The target is the NYN domain-containing protein from Helicobacter bilis.

Target sequence: MAVKRPRVAIVFDSENNAAQTRQRITTSMERVLRHGNVVLKAAFGFASKRLQQTYREYGITNYSRNGRIDTQKNIADMRICKYAKEHYREFDCLVIVSDDNDFTPLLTFLKEKGKRVVVYGTQKVGRMLLCESNEYYELRKVCQ

Starting nanobody (VHH), numbered sequentially like the target rather than by an antibody scheme: EVQLVESGGGLVQAGGSLRLSCVASGIITDINAMAWYRQPPGNERDWVATIIGDDTNYADSVKGRFTVSRDNAKNTLYLQMNSLEPEDTATYYCWDKRREIWGQGTLVTVSS

Structure prediction before any mutation:
Amino acid sequence: MAVKRPRVAIVFDSENNAAQTRQRITTSMERVLRHGNVVLKAAFGFASKRLQQTYREYGITNYSRNGRIDTQKNIADMRICKYAKEHYREFDCLVIVSDDNDFTPLLTFLKEKGKRVVVYGTQKVGRMLLCESNEYYELRKVCQ
Amino acid sequence: EVQLVESGGGLVQAGGSLRLSCVASGIITDINAMAWYRQPPGNERDWVATIIGDDTNYADSVKGRFTVSRDNAKNTLYLQMNSLEPEDTATYYCWDKRREIWGQGTLVTVSS
Repeated sequence: MAVKRPRVAIVFDSENNAAQTRQRITTSMERVLRHGNVVLKAAFGFASKRLQQTYREYGITNYSRNGRIDTQKNIADMRICKYAKEHYREFDCLVIVSDDNDFTPLLTFLKEKGKRVVVYGTQKVGRMLLCESNEYYELRKVCQ
Repeated sequence: EVQLVESGGGLVQAGGSLRLSCVASGIITDINAMAWYRQPPGNERDWVATIIGDDTNYADSVKGRFTVSRDNAKNTLYLQMNSLEPEDTATYYCWDKRREIWGQGTLVTVSS
């Protein structure tokens, strides 16, 4: 009898400190494998050229926008929510890389659809996001 | 002390194949998150392939022709290169993505 591993989607909030270094993205990609088979990898929000290259090297689909208007700083949040709601039938578990409480309603929605929700964040992780998640992992700096 | 040592480079005819090896030692006790880069003569170092766990990703220029793999027992990273083209001529480097350590490089020359 074959054991089926969960299908995992991972999304990066490029405008959040949790997703802004190569080290944190690498740690996220190593750890996400613990949850199952990764079927979706996506990043949203404004990202530097260096960050965009990191996404490319890890096979992370980059939905960042050139020429974004500075007054619309929550576009990444809206696009992540839209993406997750469009694709939830394709995954059993969502990992979101962000500290932002604004994703709390998304976690609630996905749990109502029977999905496991995991947050990779920093020490600044929003309390509501943390409390709504099924699992939390802190992406710490590596001291040298 | 050299911590990543590439080998397997050489001269090969277009359409041929080579397998590169990268042996890790010293402080590199696992090779879970690794990559291959290459530097064509007179050009900047370009990304070729990444392996993290069982997840692999390739540059468009090598997709379908190159395969990255790992043997954990030997602490060795491999790059199988098939259907080689003259544009694949470069020094090939392995890279430990977590520790940010480069290998010394191995030269691949693809002749017409």

All structures and effects on binding described here came from computation, not from experiment.

## Mutant 1

The pair p.Ile52Phe + p.Lys97Phe gave a large predicted loss against the starting design. In the binder's CDR2, Ile52 had rested against target Met29, Glu30 and Tyr58. In CDR3, Lys97 had formed a salt bridge with target Glu57 and leaned on Tyr58, although it lay near the like-charged Arg22. The mutant could not be placed reliably. Two rigid rings may have been too bulky, but neither was tested alone.

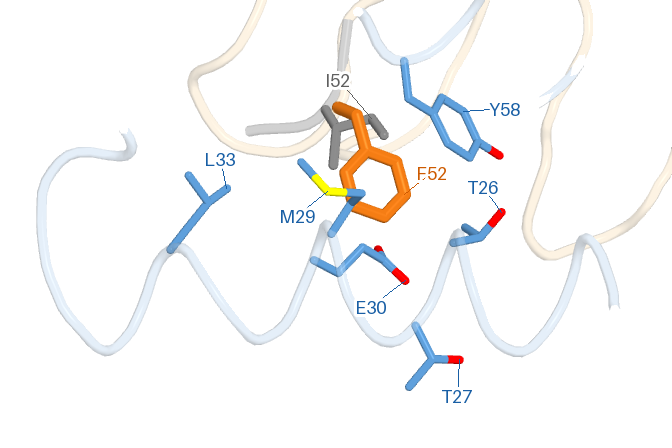
Close-up of p.Ile52Phe laid onto the earlier design's pose, with the old side chain gray, the new one orange, and target residues including Met29, Glu30, Leu33 and Tyr58 blue. Dashes in these pictures mark polar contacts in a single prediction; a bond that most other predictions lack is treated as absent in the text.

## Mutant 2

On its own, p.Asp55Ser caused a large predicted loss. Binder Asp55, in CDR2, had made a salt bridge with Lys41 on a target strand, and without it no dependable binding mode emerged. Serine cannot replace the charge, which suggests that the starting design relied on this pairing. That design remained the incumbent, the best so far.

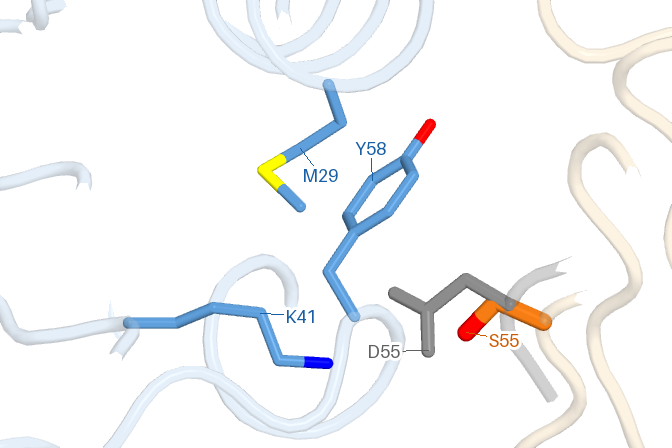
The p.Asp55Ser edit with target Met29, Lys41 and Tyr58.

## Mutant 3

Combining p.Asn32Tyr + p.Lys97Gly produced a predicted gain, and both edits were carried forward. In CDR1, Asn32 had hydrogen-bonded to target Glu30, which Tyr32 only grazed. Gly97 gave up the lysine's contacts and just brushed target Thr26, but it also removed the positive charge beside Arg22.

Elsewhere, the backbone of binder Ala33 gained a hydrogen bond to target Glu30, and binder Glu100 settled against target Gln23. Binder Asn57 exchanged its bond to the target Tyr58 backbone for contact with Glu57. Relief of crowding or repulsion at position 97 may have allowed a better fit, though this mutant did not separate the edits.

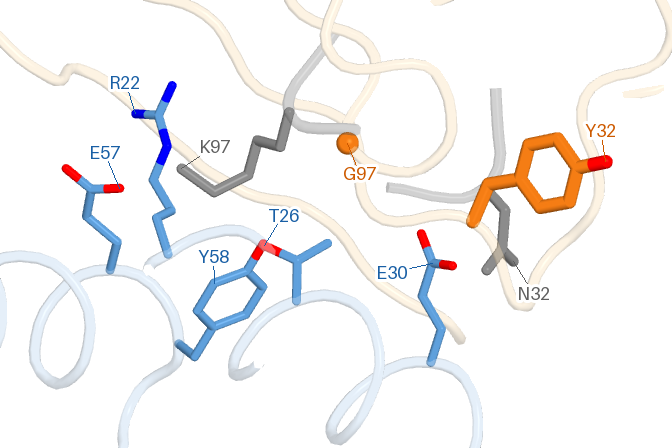
The p.Asn32Tyr + p.Lys97Gly edits with target Arg22, Thr26, Glu30, Glu57 and Tyr58.

## Mutant 4

With p.Tyr32Asn + p.Ala33Arg came a large predicted loss against the new incumbent. Binder Tyr32 had made little contact, whereas Ala33 had sat against target Glu30 and Tyr58 with its backbone bonded to Glu30. Arginine might seem a natural partner for that glutamate, yet no credible complex resulted. A long side chain probably lacked room where a methyl group had fitted.

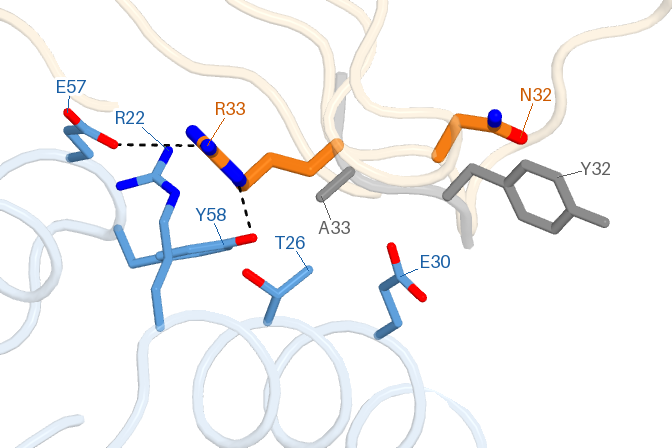
The p.Tyr32Asn + p.Ala33Arg edits near target Thr26, Glu30, Glu57 and Tyr58.

## Mutant 5

The edits p.Asn57Phe + p.Gly97Arg led to a large predicted loss. Binder Asn57, in CDR2, had lain against target Glu57 and Tyr58, while Gly97 had scarcely reached Thr26. The mutant's placement was too uncertain to read new contacts. Arginine could have restored both bulk and repulsion near target Arg22, but the phenylalanine may also have interfered.

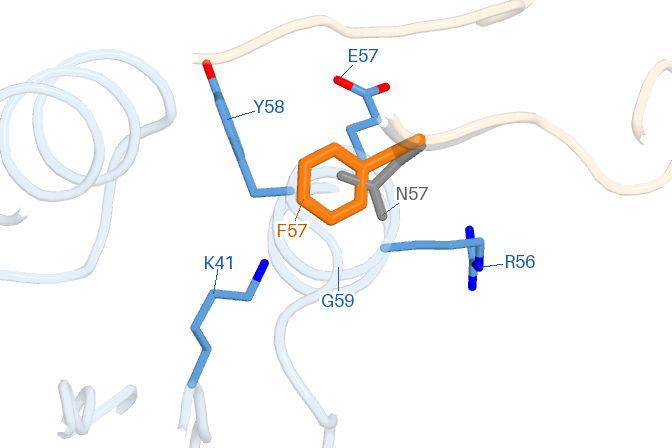
The p.Asn57Phe edit laid onto the earlier design's pose, with target Lys41, Arg56, Glu57, Tyr58 and Gly59.

## Mutant 6

Together, p.Ile31Asp + p.Asp55Ser yielded a predicted gain and became part of the incumbent. Both positions actually lost contact. In CDR1, Ile31 had packed against target Leu33, while Asp31 only skimmed Leu33 and Glu30. Ser55 kept just a trace of contact with target Lys41 in place of the salt bridge.

Binder Arg98, however, added packing and a backbone hydrogen bond with target Glu30, which may have compensated. The same p.Asp55Ser edit had been very costly in mutant 2, so its tolerance evidently depended on the surrounding sequence.

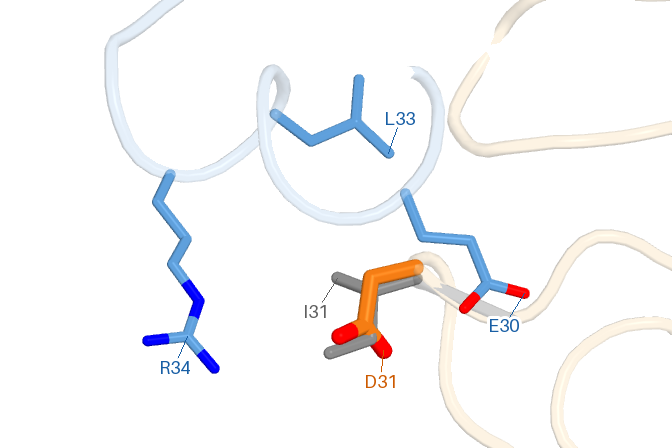
The p.Ile31Asp edit with target Glu30, Leu33 and Arg34.

## Mutant 7

Introducing p.Ile52His + p.Gly97His resulted in a predicted loss. Binder His52 hydrogen-bonded to the backbone of target Met29 and retained the isoleucine's packing except at Glu30, and His97 bonded to target Arg22 and Glu57. Other contacts appeared too, but binder Ala33 lost its bond and packing with target Glu30, and framework Tyr37 lost a hydrogen bond to target Arg22. The new interactions were apparently worth less than those displaced.

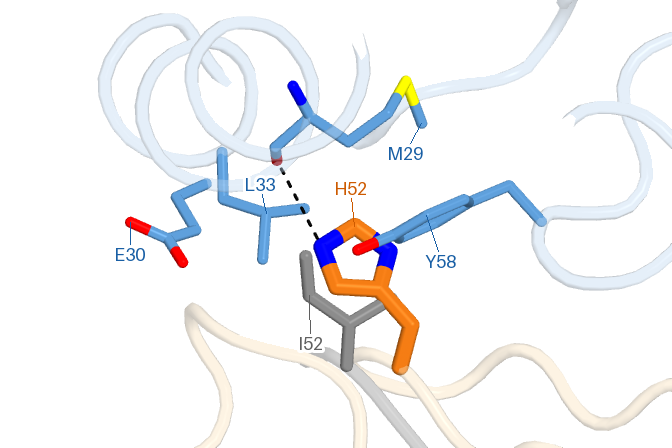
The p.Ile52His edit among target Met29, Glu30, Leu33 and Tyr58.

## Mutant 8

The single edit p.Gly97Val brought a large predicted loss. Valine pressed against target Thr26, which glycine had hardly reached. Binder Asn57 gained bonds to the backbone of target Glu57 and Gly59, while binder Arg98 lost its backbone bond with Glu30. These contacts do not explain so large a drop. Possibly CDR3 needed the close approach or backbone freedom that glycine allows.

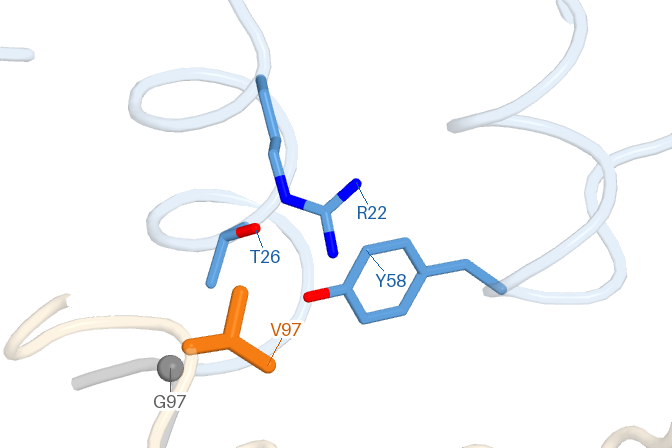
The p.Gly97Val edit beside target Arg22, Thr26 and Tyr58.

## Mutant 9

For p.Ala33Asn, the outcome was a large predicted loss. Binder Ala33 had fitted against target Glu30 and Tyr58, and asparagine left the complex without a trustworthy arrangement. This time position 33 was changed alone. The likely lesson is that even a modestly larger, polar side chain is hard to accommodate where the backbone itself bonds to the target.

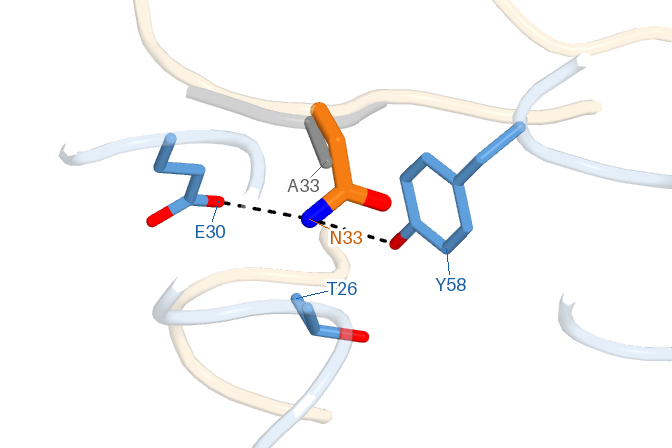
The p.Ala33Asn edit with target Thr26, Glu30 and Tyr58.

## Mutant 10

Pairing p.Asp30Glu + p.Thr50Asp ended in a large predicted loss, with no reliable model of the complex. Binder Asp30 had only brushed target Leu33, but Thr50 in CDR2 had bonded to the backbone of target Glu57 and packed against Tyr58. That makes Asp50 the likelier cause, though it was not isolated: a carboxylate cannot donate a hydrogen bond as threonine does, and it would sit near an acidic residue.

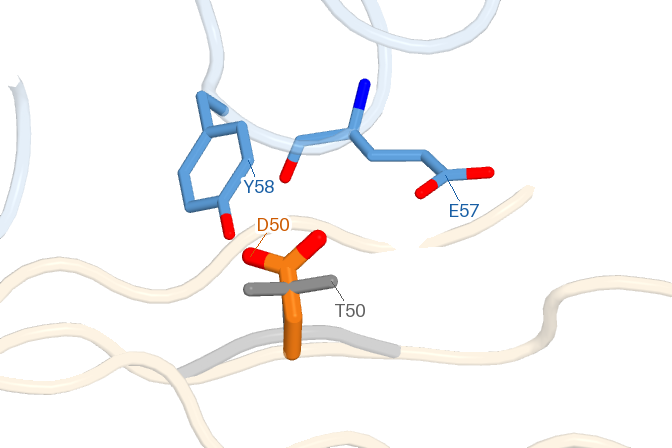
The p.Thr50Asp edit laid onto the earlier design's pose, with target Glu57 and Tyr58.

## Mutant 11

The reversion p.Asp31Ile gave a predicted loss, so Asp31 stayed. Isoleucine recovered its packing against target Leu33 with no other contact changes, so the contacts do not account for the result. It did isolate a benefit from one of the edits in mutant 6. Aspartate may better suit the shape or solvent exposure of CDR1.

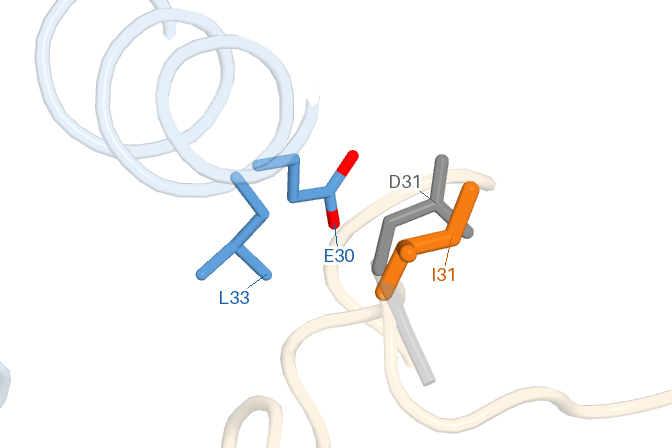
The p.Asp31Ile edit with target Glu30 and Leu33.

## Mutant 12

The combination p.Ile52Met + p.Gly97Leu registered a large predicted loss. Binder Met52 touched the same four target residues as isoleucine, Leu97 reached target Glu57 and Tyr58, and binder Glu100 gained a salt bridge with target Arg50. Yet, as in mutant 7, binder Ala33 let go of target Glu30 and binder Tyr37 lost its bond to Arg22. Filling space at these positions may have pushed the neighbouring contacts apart.

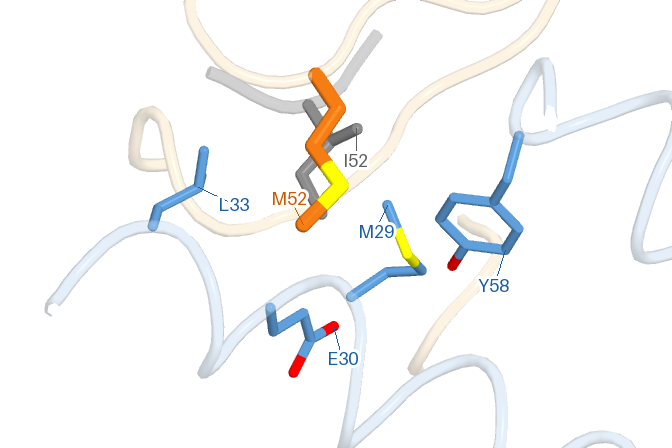
The p.Ile52Met edit among target Met29, Glu30, Leu33 and Tyr58.

## Mutant 13

Making p.Ala33His + p.Glu100Ser incurred a large predicted loss. Binder Ala33 had been seated on target Glu30 and Tyr58, and Glu100 in CDR3 on target Gln23, and the mutant found no convincing position. The serine's share is unknown, but trouble from histidine would match the other enlargements of Ala33.

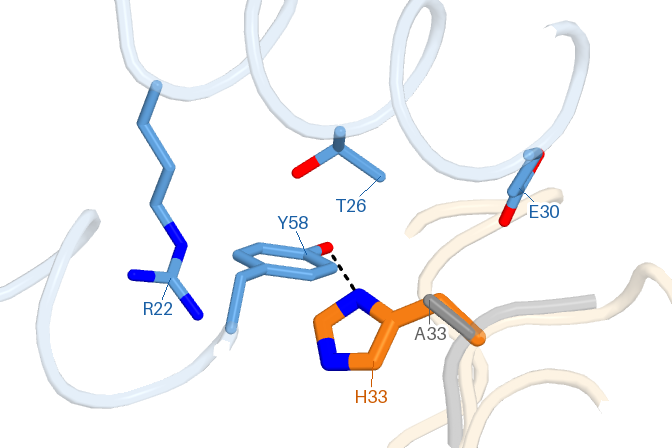
The p.Ala33His edit near target Arg22, Thr26, Glu30 and Tyr58.

## Mutant 14

The edits p.Thr50Ser + p.Ile52Val produced a large predicted loss. Binder Thr50 and Ile52 had both contacted target Tyr58, with Ile52 also covering Met29, Glu30 and Leu33. Each edit removed only one carbon, and serine kept a hydroxyl, yet the binding mode became uncertain. This largely hydrophobic patch may need close filling by one or both residues.

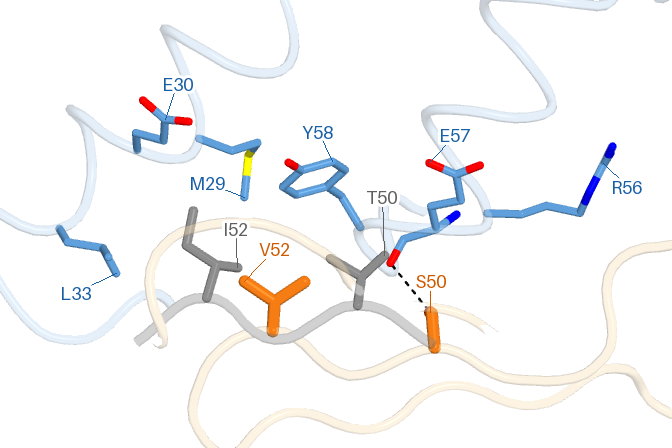
The p.Thr50Ser + p.Ile52Val edits with target Met29, Glu30, Leu33, Glu57 and Tyr58.

## Mutant 15

With p.Asp30Trp, the design made a predicted gain and became the incumbent. In CDR1, Asp30 had been almost out of reach of target Leu33, whereas Trp30 packed against it. A broad ring plausibly covers a leucine on a helix better than a short, charged group does. That seems to have outweighed losing the backbone hydrogen bond between binder Arg98 and target Glu30.

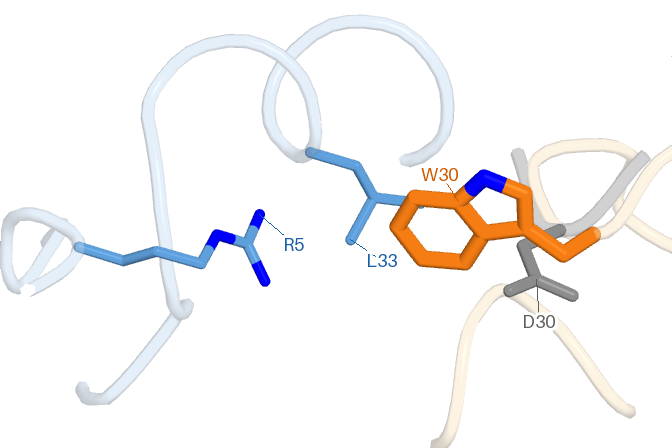
The p.Asp30Trp edit with target Arg5 and Leu33.

## Mutant 16

The reversion p.Tyr32Asn delivered a predicted gain and was kept. Both side chains made only marginal contact with target Glu30, and the original hydrogen bond did not return, so the contacts leave the gain unexplained. In hindsight, it suggests that Gly97 drove the gain in mutant 3 and Arg33 the loss in mutant 4, although the backgrounds differed.

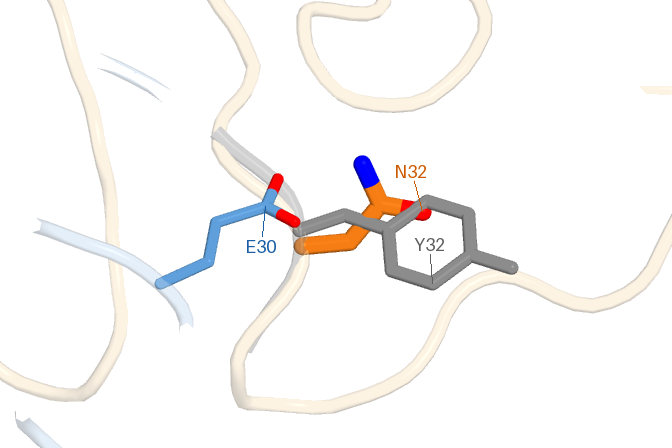
The p.Tyr32Asn edit beside target Glu30.

## Mutant 17

Applying p.Ile52Thr + p.Gly53Ala caused a large predicted loss. Of the isoleucine's four target partners, Thr52 kept only Tyr58, while Ala53, like glycine, merely grazed target Leu33. The binder shifted, gaining contacts that included a salt bridge from its Asp54 to target Lys41, but losing the links from its Ala33 to Glu30 and its Tyr37 to Arg22. Reduced hydrophobic coverage, a stiffer CDR2 or both could have been responsible.

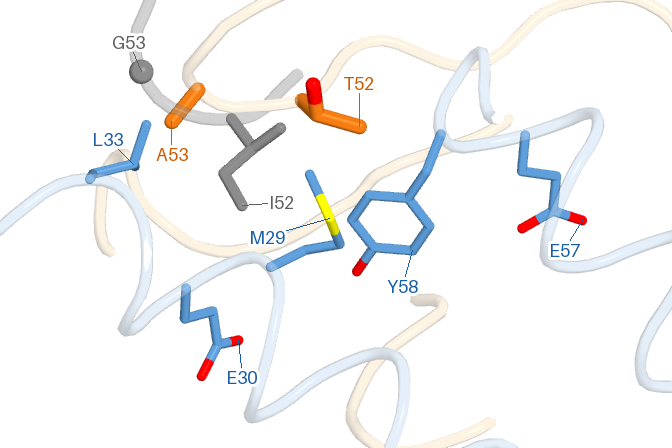
The p.Ile52Thr + p.Gly53Ala edits with target Met29, Glu30, Leu33, Glu57 and Tyr58.

## Mutant 18

Tested with Trp30 and Asn32 in place, p.Asp31Ile showed a predicted loss and was not retained. Isoleucine again packed against target Leu33, and this time binder Arg98 lost its packing with target Glu30. Mutant 11 had declined without that change, so a preference within the loop remains a possible explanation for both.

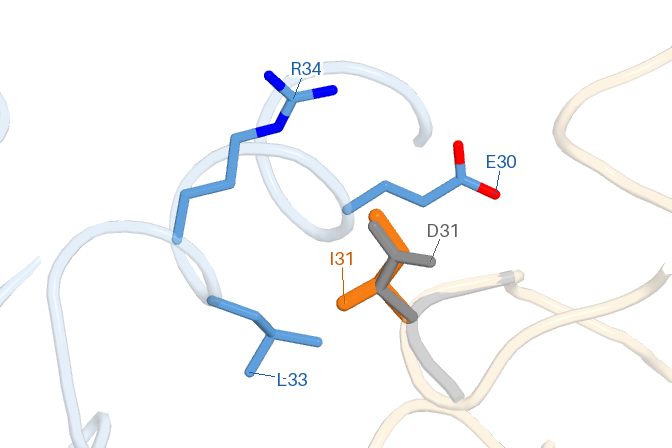
The p.Asp31Ile edit with target Glu30, Leu33 and Arg34.

## What the predictions favor

The best design was mutant 16, a large predicted gain over the start, carrying p.Asp30Trp + p.Ile31Asp + p.Asp55Ser + p.Lys97Gly. Its interface was modelled with confidence.

Final sequence: EVQLVESGGGLVQAGGSLRLSCVASGIITWDNAMAWYRQPPGNERDWVATIIGDSTNYADSVKGRFTVSRDNAKNTLYLQMNSLEPEDTATYYCWDGRREIWGQGTLVTVSS

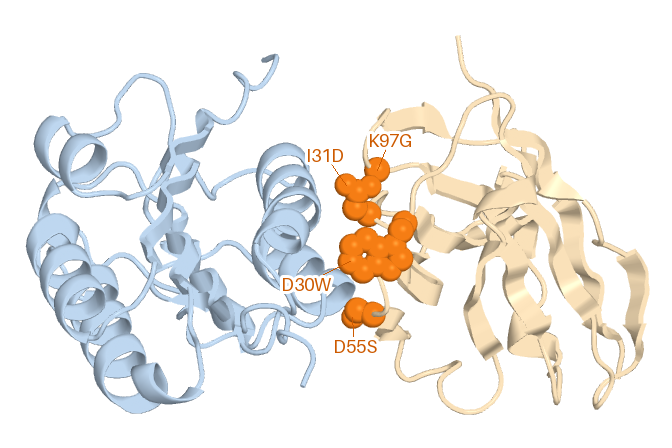
The whole final complex, with the target pale blue, the binder pale orange and the side chains that differ from the start as orange spheres.

The predictions favor a binder that fits closely against the target's helical surface around Glu30, Glu57 and Tyr58. At the centre, they favor a small Ala33 whose backbone can bond to target Glu30, Thr50 bonding to the target Glu57 backbone, and a hydrophobic Ile52 spanning target Met29, Glu30, Leu33 and Tyr58.

Around that centre, framework Tyr37 bonded to target Arg22 and Glu57, framework Trp47 lay against target Arg56 and Glu57, and binder Asn57 also met Glu57. In CDR3, Trp95 rested on target Arg22, Arg98 formed a salt bridge with target Glu30, and Glu100 touched target Gln23. Of these binder residues, Tyr37, Trp47, Trp95 and Arg98 were never varied, so their importance is inferred from the model alone.

The predictions also favor tryptophan at binder position 30 to cover target Leu33, along with Asp31, Asn32 and Gly97, despite their minimal contact. Ser55 was tolerated in the later designs but never shown to help by itself. The changes to avoid are enlarging Ala33, adding a side chain at 97 and, on the evidence of paired edits only, replacing Thr50 or Ile52. Extra contacts gave no predicted benefit when they came at the expense of the binder's bonds from Ala33 to target Glu30 and from Tyr37 to target Arg22.